# Side-chain replacements in a minibinder against an Rpn family nuclease

The target is an Rpn family recombination-promoting nuclease/putative transposase from Eubacteriales.

Target sequence: MGECFQTLNLTNAYLFAAALQDEEICRNVLEIALDRKNTAVRSHAEHTLFLDSDFKSVRFDVYALDAEEVSYDVEMQNDFGRDLPRRCRYYQAELDVSSLKPGENYKELKPSYIIFICAFDPFGKGRYQYVFEEYCKEAGLALGDGTQKIFFNTNGTDSENITPQLLHLFEYLKQSTEEVVNMHNDEEIQLIHRRVDI

Starting binder sequence: MRLLRKLAYYMKEIIEALQKGEDPSKYIEAAIKVVDSSKMDDSLEEYKEALEALLEGGSEEKLAALHKAFFEVALERMRR

The two are predicted to dock like this:
Amino acid sequence: MGECFQTLNLTNAYLFAAALQDEEICRNVLEIALDRKNTAVRSHAEHTLFLDSDFKSVRFDVYALDAEEVSYDVEMQNDFGRDLPRRCRYYQAELDVSSLKPGENYKELKPSYIIFICAFDPFGKGRYQYVFEEYCKEAGLALGDGTQKIFFNTNGTDSENITPQLLHLFEYLKQSTEEVVNMHNDEEIQLIHRRVDI
Amino acid sequence: MRLLRKLAYYMKEIIEALQKGEDPSKYIEAAIKVVDSSKMDDSLEEYKEALEALLEGGSEEKLAALHKAFFEVALERMRR
Repeated sequence: MGECFQTLNLTNAYLFAAALQDEEICRNVLEIALDRKNTAVRSHAEHTLFLDSDFKSVRFDVYALDAEEVSYDVEMQNDFGRDLPRRCRYYQAELDVSSLKPGENYKELKPSYIIFICAFDPFGKGRYQYVFEEYCKEAGLALGDGTQKIFFNTNGTDSENITPQLLHLFEYLKQSTEEVVNMHNDEEIQLIHRRVDI
Repeated sequence: MRLLRKLAYYMKEIIEALQKGEDPSKYIEAAIKVVDSSKMDDSLEEYKEALEALLEGGSEEKLAALHKAFFEVALERMRR
């Protein structure tokens, strides 16, 4: 029992959600995950405890809003069989309802991202990253509604398809130690480590 | 050392025990011991109170309060 904390990793959903309450950490994770820069964010963790007959569910998602009012919802996921597609659908509906003020035109809806970072392969295709958007299959035409649903698999095998920095983030999430963070010169990841290693 | 990791570990163990229909008391008591060995502040005091309330019998309200207090402790420690 005493030795199990020394290597507790950011794949622990409580630790991950706690870390992302820090706006700089949240920004760093989002910038790495989306391969973007200069995203000013405000973050709010959503920690809803659901008690039902079969299990007790806790939401670990963190809501973030950037300076252009783009919305992000990020969650670390460890449990196979949580019906992530339907949860993703539900989270999207919550974002959309809360993001449009009474009387606003629908064109005021800003882009939004629902992001699951999974400690397992949620779709079994071996990829690090799965991006879903709405498309008209008959015409090959994107709907263009501004939404993306993104599922990351920290145990992927196609490193040639993601940025080195994202790969380094996954390595750190899986083994959140001084040794791993020092393997690379990723200042954004080093900052995460310094703040959560307290 | 590493207060945040210790508390996150016990939060996970408490909830998993409850999900299995098991008694979480040993994990709650261990978490209280960690808090008692730490420099006390208002956020840790609230967290300890939430842990103690849970020992007296669980409820959805007590678990929500515990979660709120945990995340407040984490936020305050990271901002120091």

All structures and binding outcomes described here are computed predictions, not measurements.

## R2→K/F70→P/F71→L/L75→R

The candidate R2→K/F70→P/F71→L/L75→R is expected to reduce affinity sharply. It yields no reliable bound model, so any explanation is an inference. In the starting binder, F70 and F71 on helix 4 cover target Y14 and A18, and F71 also reaches target A17, Q21 and H47. Both rings disappear, and proline may distort the helix. The starting design remains the parent sequence.

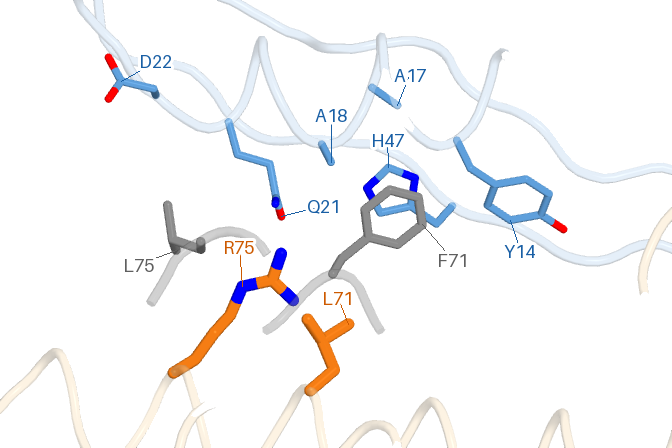
F71→L/L75→R laid onto the parent's pose near target Y14, A18, Q21 and H47, with old side chains gray, new ones orange and target residues blue. These views use one predicted model apiece and draw its polar contacts as dashes; the text goes by what most predictions agree on, which may be fewer bonds.

## R2→S/K12→H

With R2→S/K12→H, predicted affinity improves. In the binder's N-terminal loop, serine gives up arginine's salt bridge to target D197 but still touches D197 and I198, so that bridge appears dispensable. On helix 1, histidine lies against target Y14 as lysine did. Binder L4, R5 and A8 gain contacts with target V196, L15 and Y14, respectively, suggesting that helix 1 settles more closely. Neither replacement can be credited alone, and both enter the parent sequence.

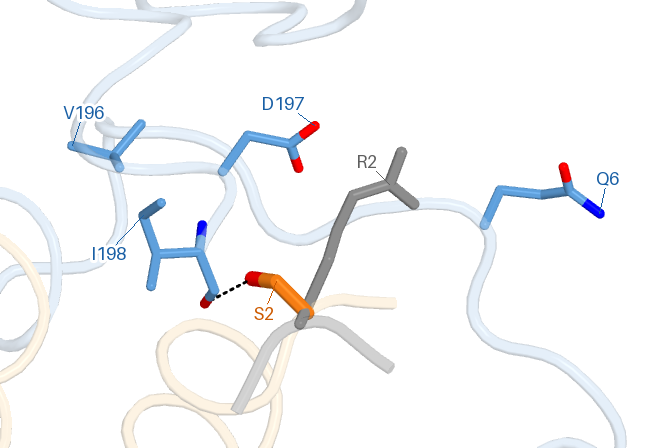
R2→S beside target V196, D197 and I198.

## M11→Q/F70→Y

A large loss of affinity is expected from M11→Q/F70→Y. Binder position 11, on helix 1, still touches target Y14, and position 70 still touches Y14 and A18. However, binder L4 loses target L15 and V196, and binder A8 loses Y14. Both replacements add polarity around the target's aromatic ring, where burying an unpaired polar group could be costly. The pair is dropped.

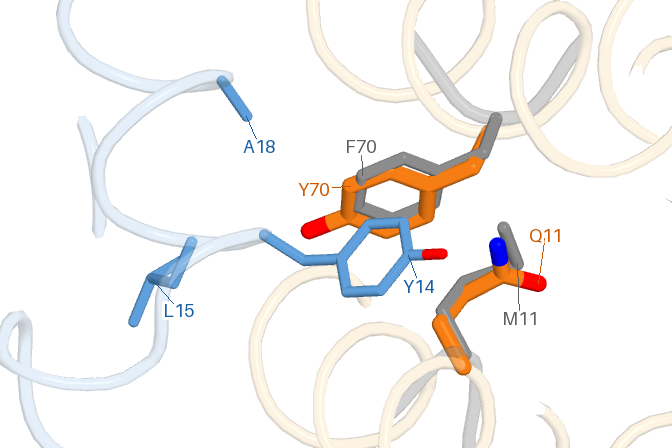
M11→Q/F70→Y around target Y14, L15 and A18.

## K6→R/L63→R/F71→V/L75→S

K6→R/L63→R/F71→V/L75→S is expected to reduce affinity greatly and is not retained. Valine keeps only target Q21 from F71's broad footprint. Earlier on helix 4, arginine abandons the hydrophobic contacts of L63 with target L51 and F55, while R6 on helix 1 only grazes target F5. Binder S75 gains a hydrogen bond to target Q21, apparently too little to offset the lost packing.

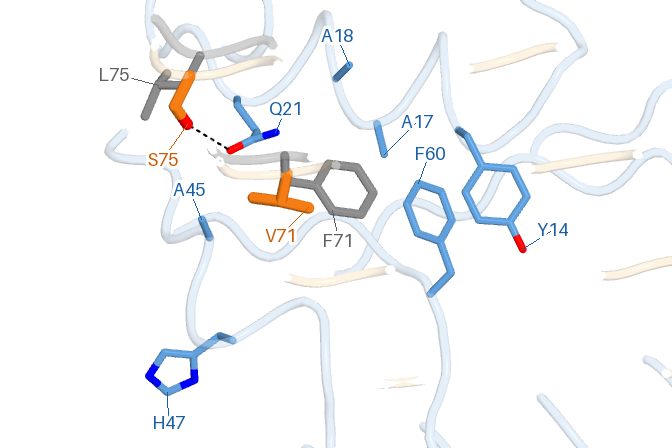
F71→V/L75→S near target Y14, A18, Q21 and H47.

## E13→K/I15→V/E60→K/R77→L

The replacements E13→K/I15→V/E60→K/R77→L are expected to enhance affinity. At the start of helix 4, K60 preserves the contact with target L51, adds a hydrogen bond to its backbone and reaches target D52. Lysine plausibly suits this acidic loop better than glutamate.

The others add no contacts: binder K13 has no steady partner, V15 draws back from target Y14, and L77 loosens its hold on target I198. Individual contributions cannot be separated, and all four join the parent sequence.

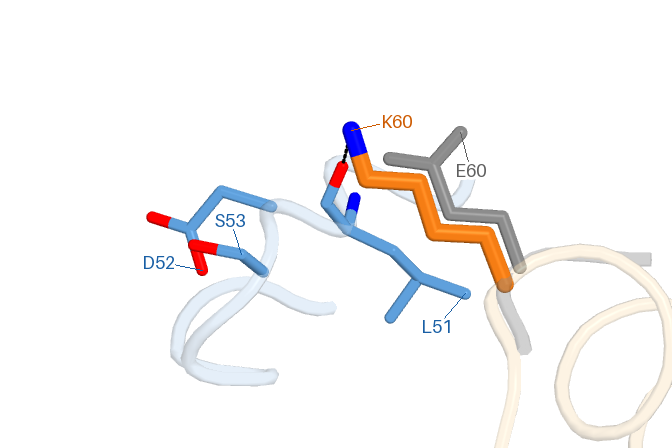
E60→K beside target L51, D52 and S53.

## A8→Q/L63→A/F71→W/A74→D

For A8→Q/L63→A/F71→W/A74→D, predicted affinity falls steeply. No dependable complex emerges, and the candidate is set aside. Binder A8 normally sits against target Y14 and L15, and A74 lies near target A18 and Q21. Glutamine and aspartate may be too large or polar for these spaces. Tryptophan could also crowd the site of F71, while alanine removes most of the L63 side chain.

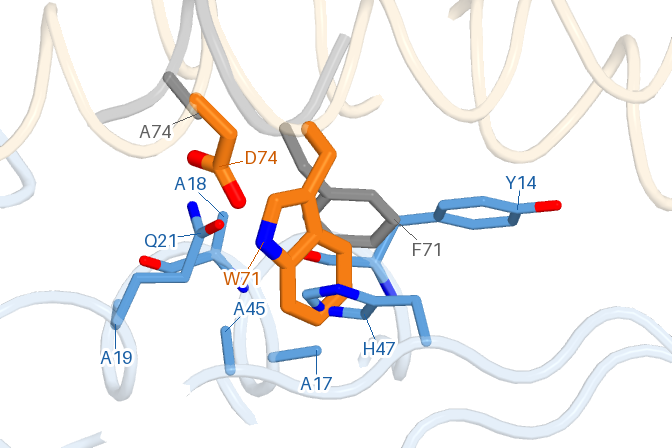
F71→W/A74→D laid onto the parent's pose near target A17, A18, Q21 and H47.

## K60→N/F71→N/A74→V/M78→E

K60→N/F71→N/A74→V/M78→E is expected to reduce affinity substantially. Binder N71 hydrogen-bonds to target H47 but loses the ring's other contacts. Near the end of helix 4, E78 trades methionine's packing against target A19 and R195 for a position near the like-charged D22. These changes probably outweigh the closer contact of V74 with target A18 and Q21, and the bond from N60 to the target D52 backbone. The parent sequence stands.

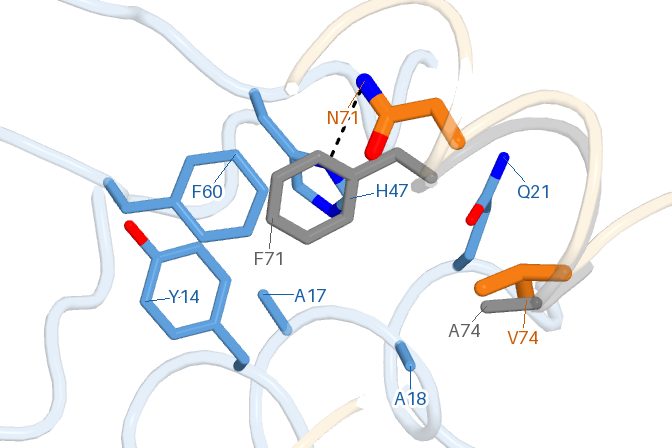
F71→N/A74→V near target A18, Q21 and H47.

## R5→M/H67→F/F70→W/L75→A

Lower affinity is predicted for R5→M/H67→F/F70→W/L75→A, which is discarded. On helix 1, R5 forms a salt bridge with target D197 and hydrogen bonds to the backbones of target L8 and S176. Methionine can do neither and retains only the contact with target L15. On helix 4, F67 touches more of the target but forfeits histidine's hydrogen bond to Y14. Binder W70 loses target Y14, and A75 scarcely reaches Q21. Added hydrophobic surface does not seem to repay these losses.

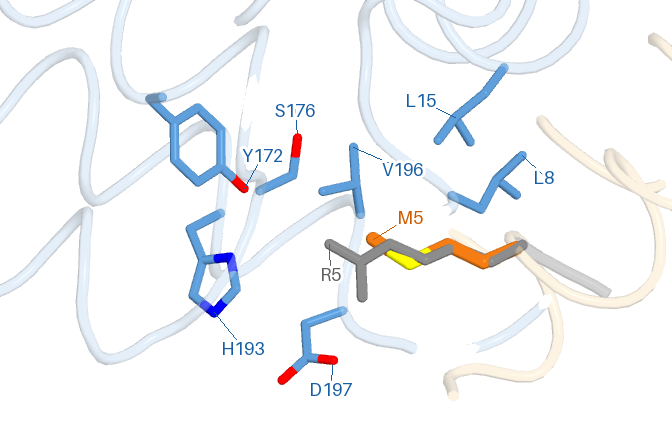
R5→M among target L8, L15, S176 and D197.

## Y9→I/M11→V

Y9→I/M11→V is expected to leave affinity essentially unchanged. Both helix 1 positions keep their partners, with I9 against target L8 and V11 against target Y14. Binder A8 loses target Y14 and L15, while binder Q19 gains target F55. Smaller nonpolar side chains appear acceptable here, but the parent sequence is kept.

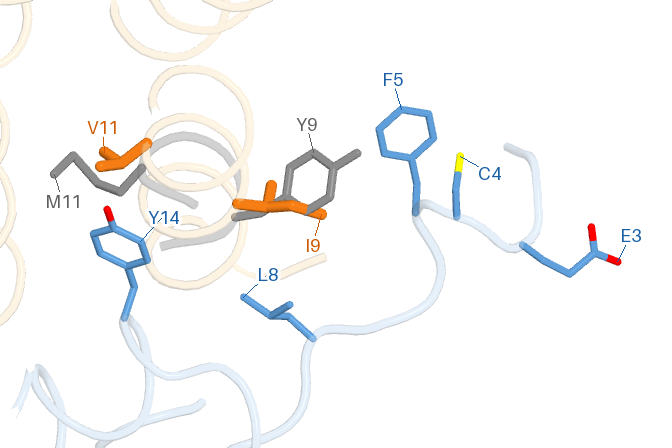
Y9→I/M11→V near target F5, L8 and Y14.

## F70→W/L75→Q

The candidate F70→W/L75→Q is expected to reduce affinity. Tryptophan still covers target Y14 and A18, but glutamine makes only slight contact with target Q21, where leucine rested. Binder L4, A8 and M78 also lose contacts. The larger ring may shift the helices, or the loss of leucine may matter; both W70 candidates also replace L75, leaving the cause open. Neither replacement is adopted.

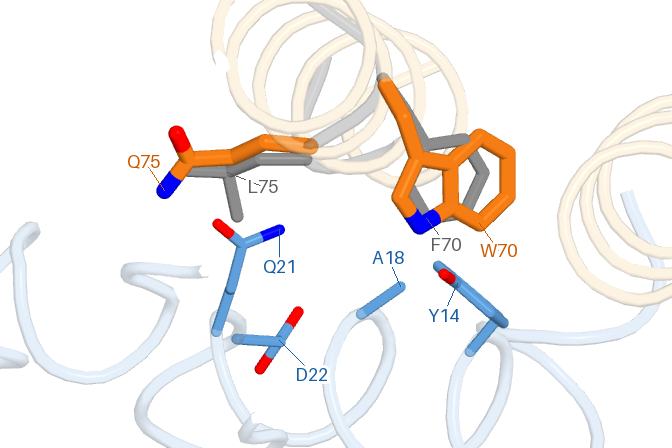
F70→W/L75→Q beside target Y14, A18 and Q21.

## R5→A/M11→F/H67→Y/L77→W

With R5→A/M11→F/H67→Y/L77→W, a severe drop in affinity is expected. The binder cannot be placed with confidence, and the parent sequence stays. Alanine cannot supply the polar links of R5 to target L8, S176 and D197. Larger rings at binder positions 11 and 67 might also crowd target Y14, and W77 adds bulk near target I198.

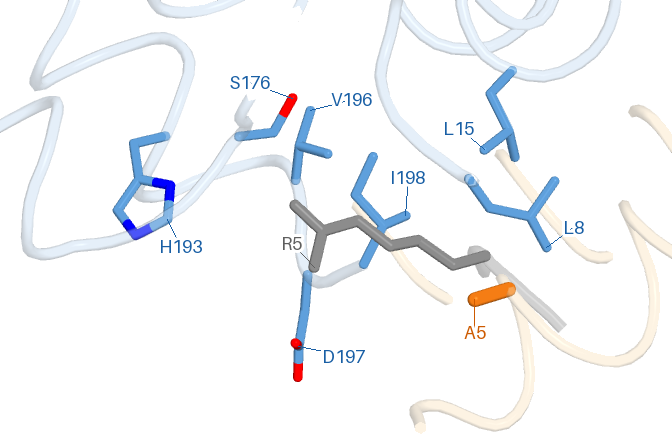
R5→A near target L8, S176 and D197.

## L3→I/Q19→K

L3→I/Q19→K makes little difference to predicted affinity and is not carried forward. Binder position 3 hydrogen-bonds to target I198 backbone to backbone, which isoleucine does just as leucine did. Further along helix 1, K19 touches target K56 but loses glutamine's hydrogen bond to its backbone, suggesting that this bond is not essential.

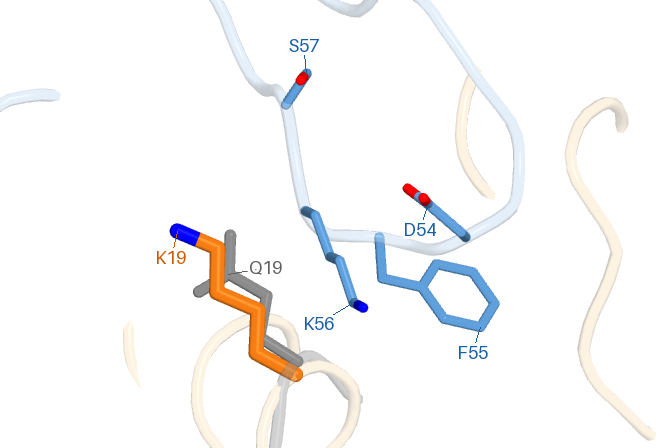
Q19→K beside target F55, K56 and S57.

## R5→W/V15→F/H67→V/F71→T

R5→W/V15→F/H67→V/F71→T is expected to reduce affinity drastically. Binder W5 spreads over target L8, N9, L10, L15 and S176 and bonds to the V196 backbone, but the D197 salt bridge is gone. Although F15 rests against target Y14 and V58, both V67 and T71 lose Y14, and T71 retains only target H47. Extra bulk on helix 1 apparently cannot replace the parent's specific interactions, so the candidate is dropped.

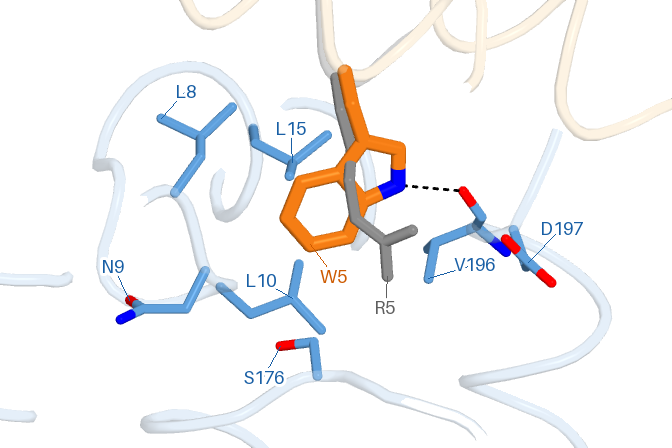
R5→W among target L8, L10, L15, S176 and D197.

## Y10→F/Q19→N/A74→I/L77→N

Predicted affinity is far lower with Y10→F/Q19→N/A74→I/L77→N, and the parent sequence is retained. The local contacts do not explain this: binder F10 gains target F5, N19 bonds to the backbones of target F55 and K56, I74 meets target A18, and N77 remains marginal. Elsewhere, binder L4 loses its backbone bond to target I198, and binder L18 loses F55. One possibility is that bulk at position 74 displaces the binder, consistent with the poor predictions for candidates carrying D74 or V74.

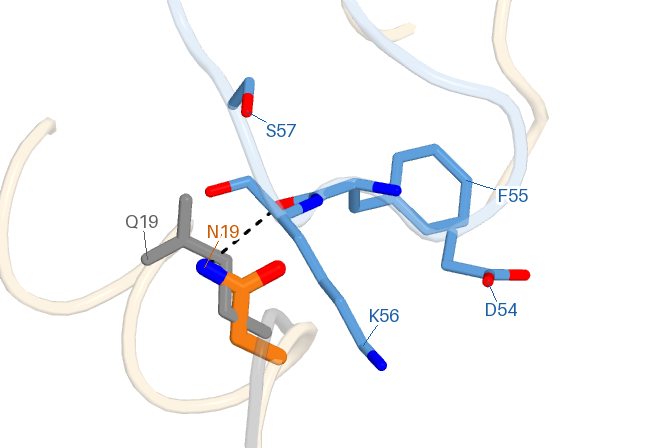
Q19→N beside target F55, K56 and S57.

## L3→I/F70→Y

No appreciable change in affinity is expected from L3→I/F70→Y, so the parent sequence stands. Binder I3 keeps its backbone bond to target I198. Y70 preserves the packing against target Y14 and A18, and its hydroxyl can pair with the Y14 backbone. This tolerance points to M11→Q as the likelier cause of the predicted loss with M11→Q/F70→Y, although the parent sequences differ.

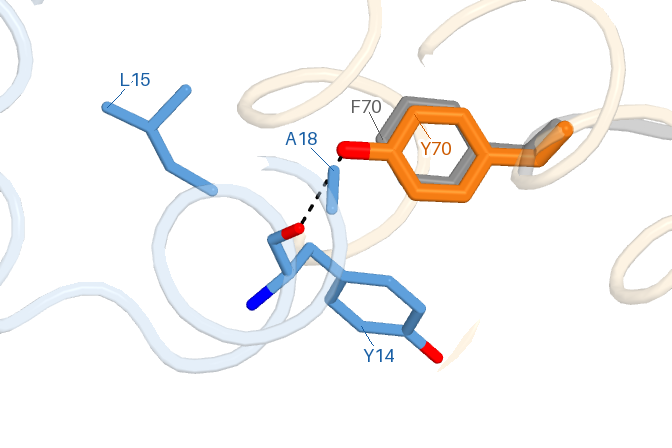
F70→Y near target Y14, L15 and A18.

## H12→Y/V15→L/F71→I/L75→S

The combination H12→Y/V15→L/F71→I/L75→S is expected to reduce affinity by a wide margin and is discarded. Isoleucine holds target A17, A18 and Q21 but loses Y14, H47 and the backbone hydrogen bond that F71 makes to Q21. Binder Y12 and S75 only brush the target, though L15 adds packing against target Y14, V58 and F60. Hydrophobicity alone seems insufficient at position 71, where a flat ring reaches further.

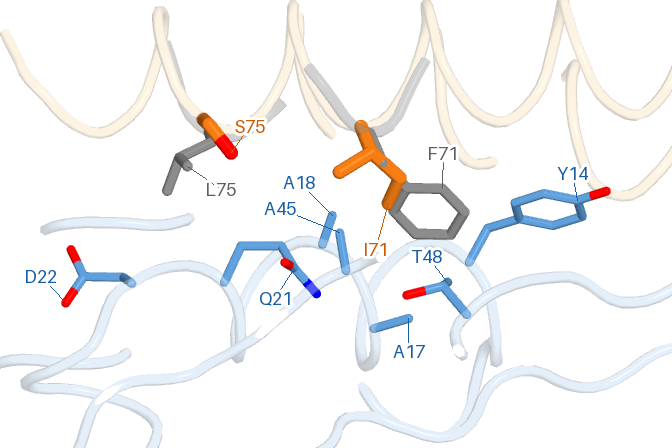
F71→I/L75→S near target Y14, A17, A18 and Q21.

## L3→I/H12→S/K60→N/L77→I

Affinity is expected to hold about level with L3→I/H12→S/K60→N/L77→I. Binder S12 stays against target Y14 and adds a hydrogen bond to target N12, while I3 keeps its backbone bond and I77 packs against target I198. In exchange, N60 loses target L51, and binder L4 loses I198. Gains and losses may cancel, and lysine at position 60 appears replaceable in this setting. The parent sequence is unchanged.

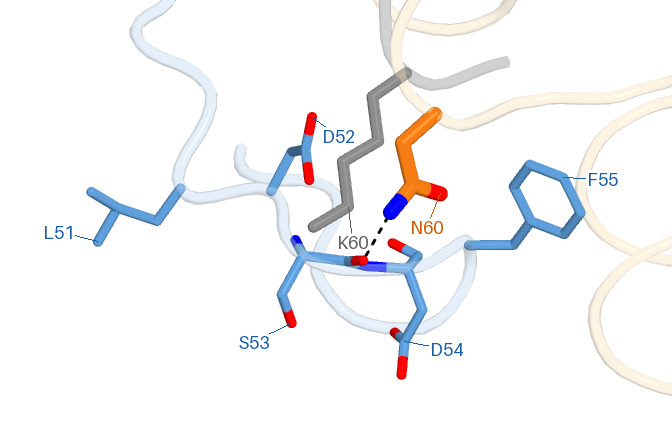
K60→N beside target L51, D52, S53 and F55.

## Q19→Y/S59→G/L63→M/F71→Y

Q19→Y/S59→G/L63→M/F71→Y is expected to have a roughly neutral effect on affinity and is not adopted. Tyrosine 71 keeps target A17, A18, Q21 and H47, along with the backbone bond to Q21, though it loses Y14. Binder Y19 rests against target K56, M63 keeps target F55 but not L51, and G59 in the loop before helix 4 makes no lasting contact. This is the only candidate to replace F71 without a large predicted loss, suggesting that a phenylalanine-sized ring is what matters.

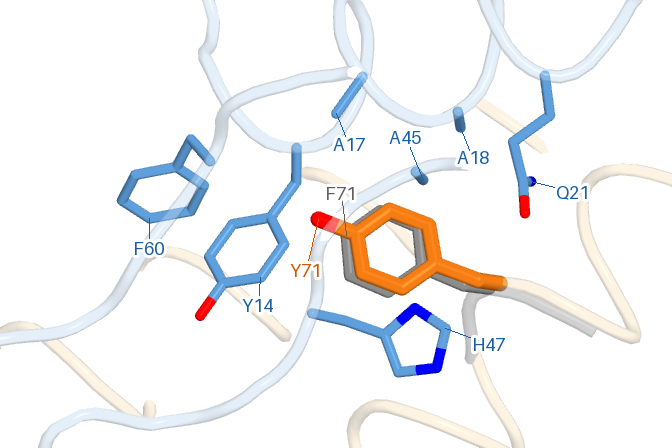
F71→Y among target A17, A18, Q21 and H47.

## The resulting design and what the predictions favor

The best design combines R2→S/K12→H with E13→K/I15→V/E60→K/R77→L. Its modelled interface is confident, and its expected affinity is far above that of the starting binder.

Final binder sequence: MSLLRKLAYYMHKIVEALQKGEDPSKYIEAAIKVVDSSKMDDSLEEYKEALEALLEGGSKEKLAALHKAFFEVALELMRR

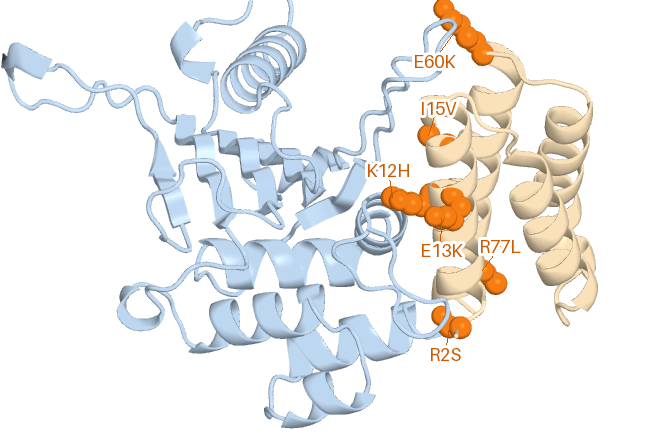
The final complex, with the target pale blue, the binder pale orange and side chains that differ from the start as orange spheres.

The predictions favor a binder that surrounds target Y14 and covers the neighboring L15, A17, A18 and Q21. On helix 4, this calls for phenylalanine or tyrosine at positions 70 and 71, histidine at 67 to bond with Y14, and a small alanine at 74. L75 and M78 are worth keeping, although neither was replaced alone. Position 63 appears to suit leucine or methionine against target F55, and lysine at 60 fits the loop around target D52 without being indispensable.

On helix 1, the favored pattern is backbone pairing of positions 3 and 4 with target I198, arginine at 5 to link target L8, S176 and D197, alanine at 8, and methionine or valine at 11. Positions 2, 3, 9, 12 and 19 allow some variation.

The predictions weigh against removing R5 or H67, placing a nonaromatic residue at 71, enlarging 74, putting glutamine at 11 or bringing an acidic side chain near target D22. Tryptophan at 70 or 71 also appears only in candidates with lower predicted affinity. These cautions all come from combined replacements, but they suggest that preserving well-fitted rings and polar anchors matters more than adding contacts.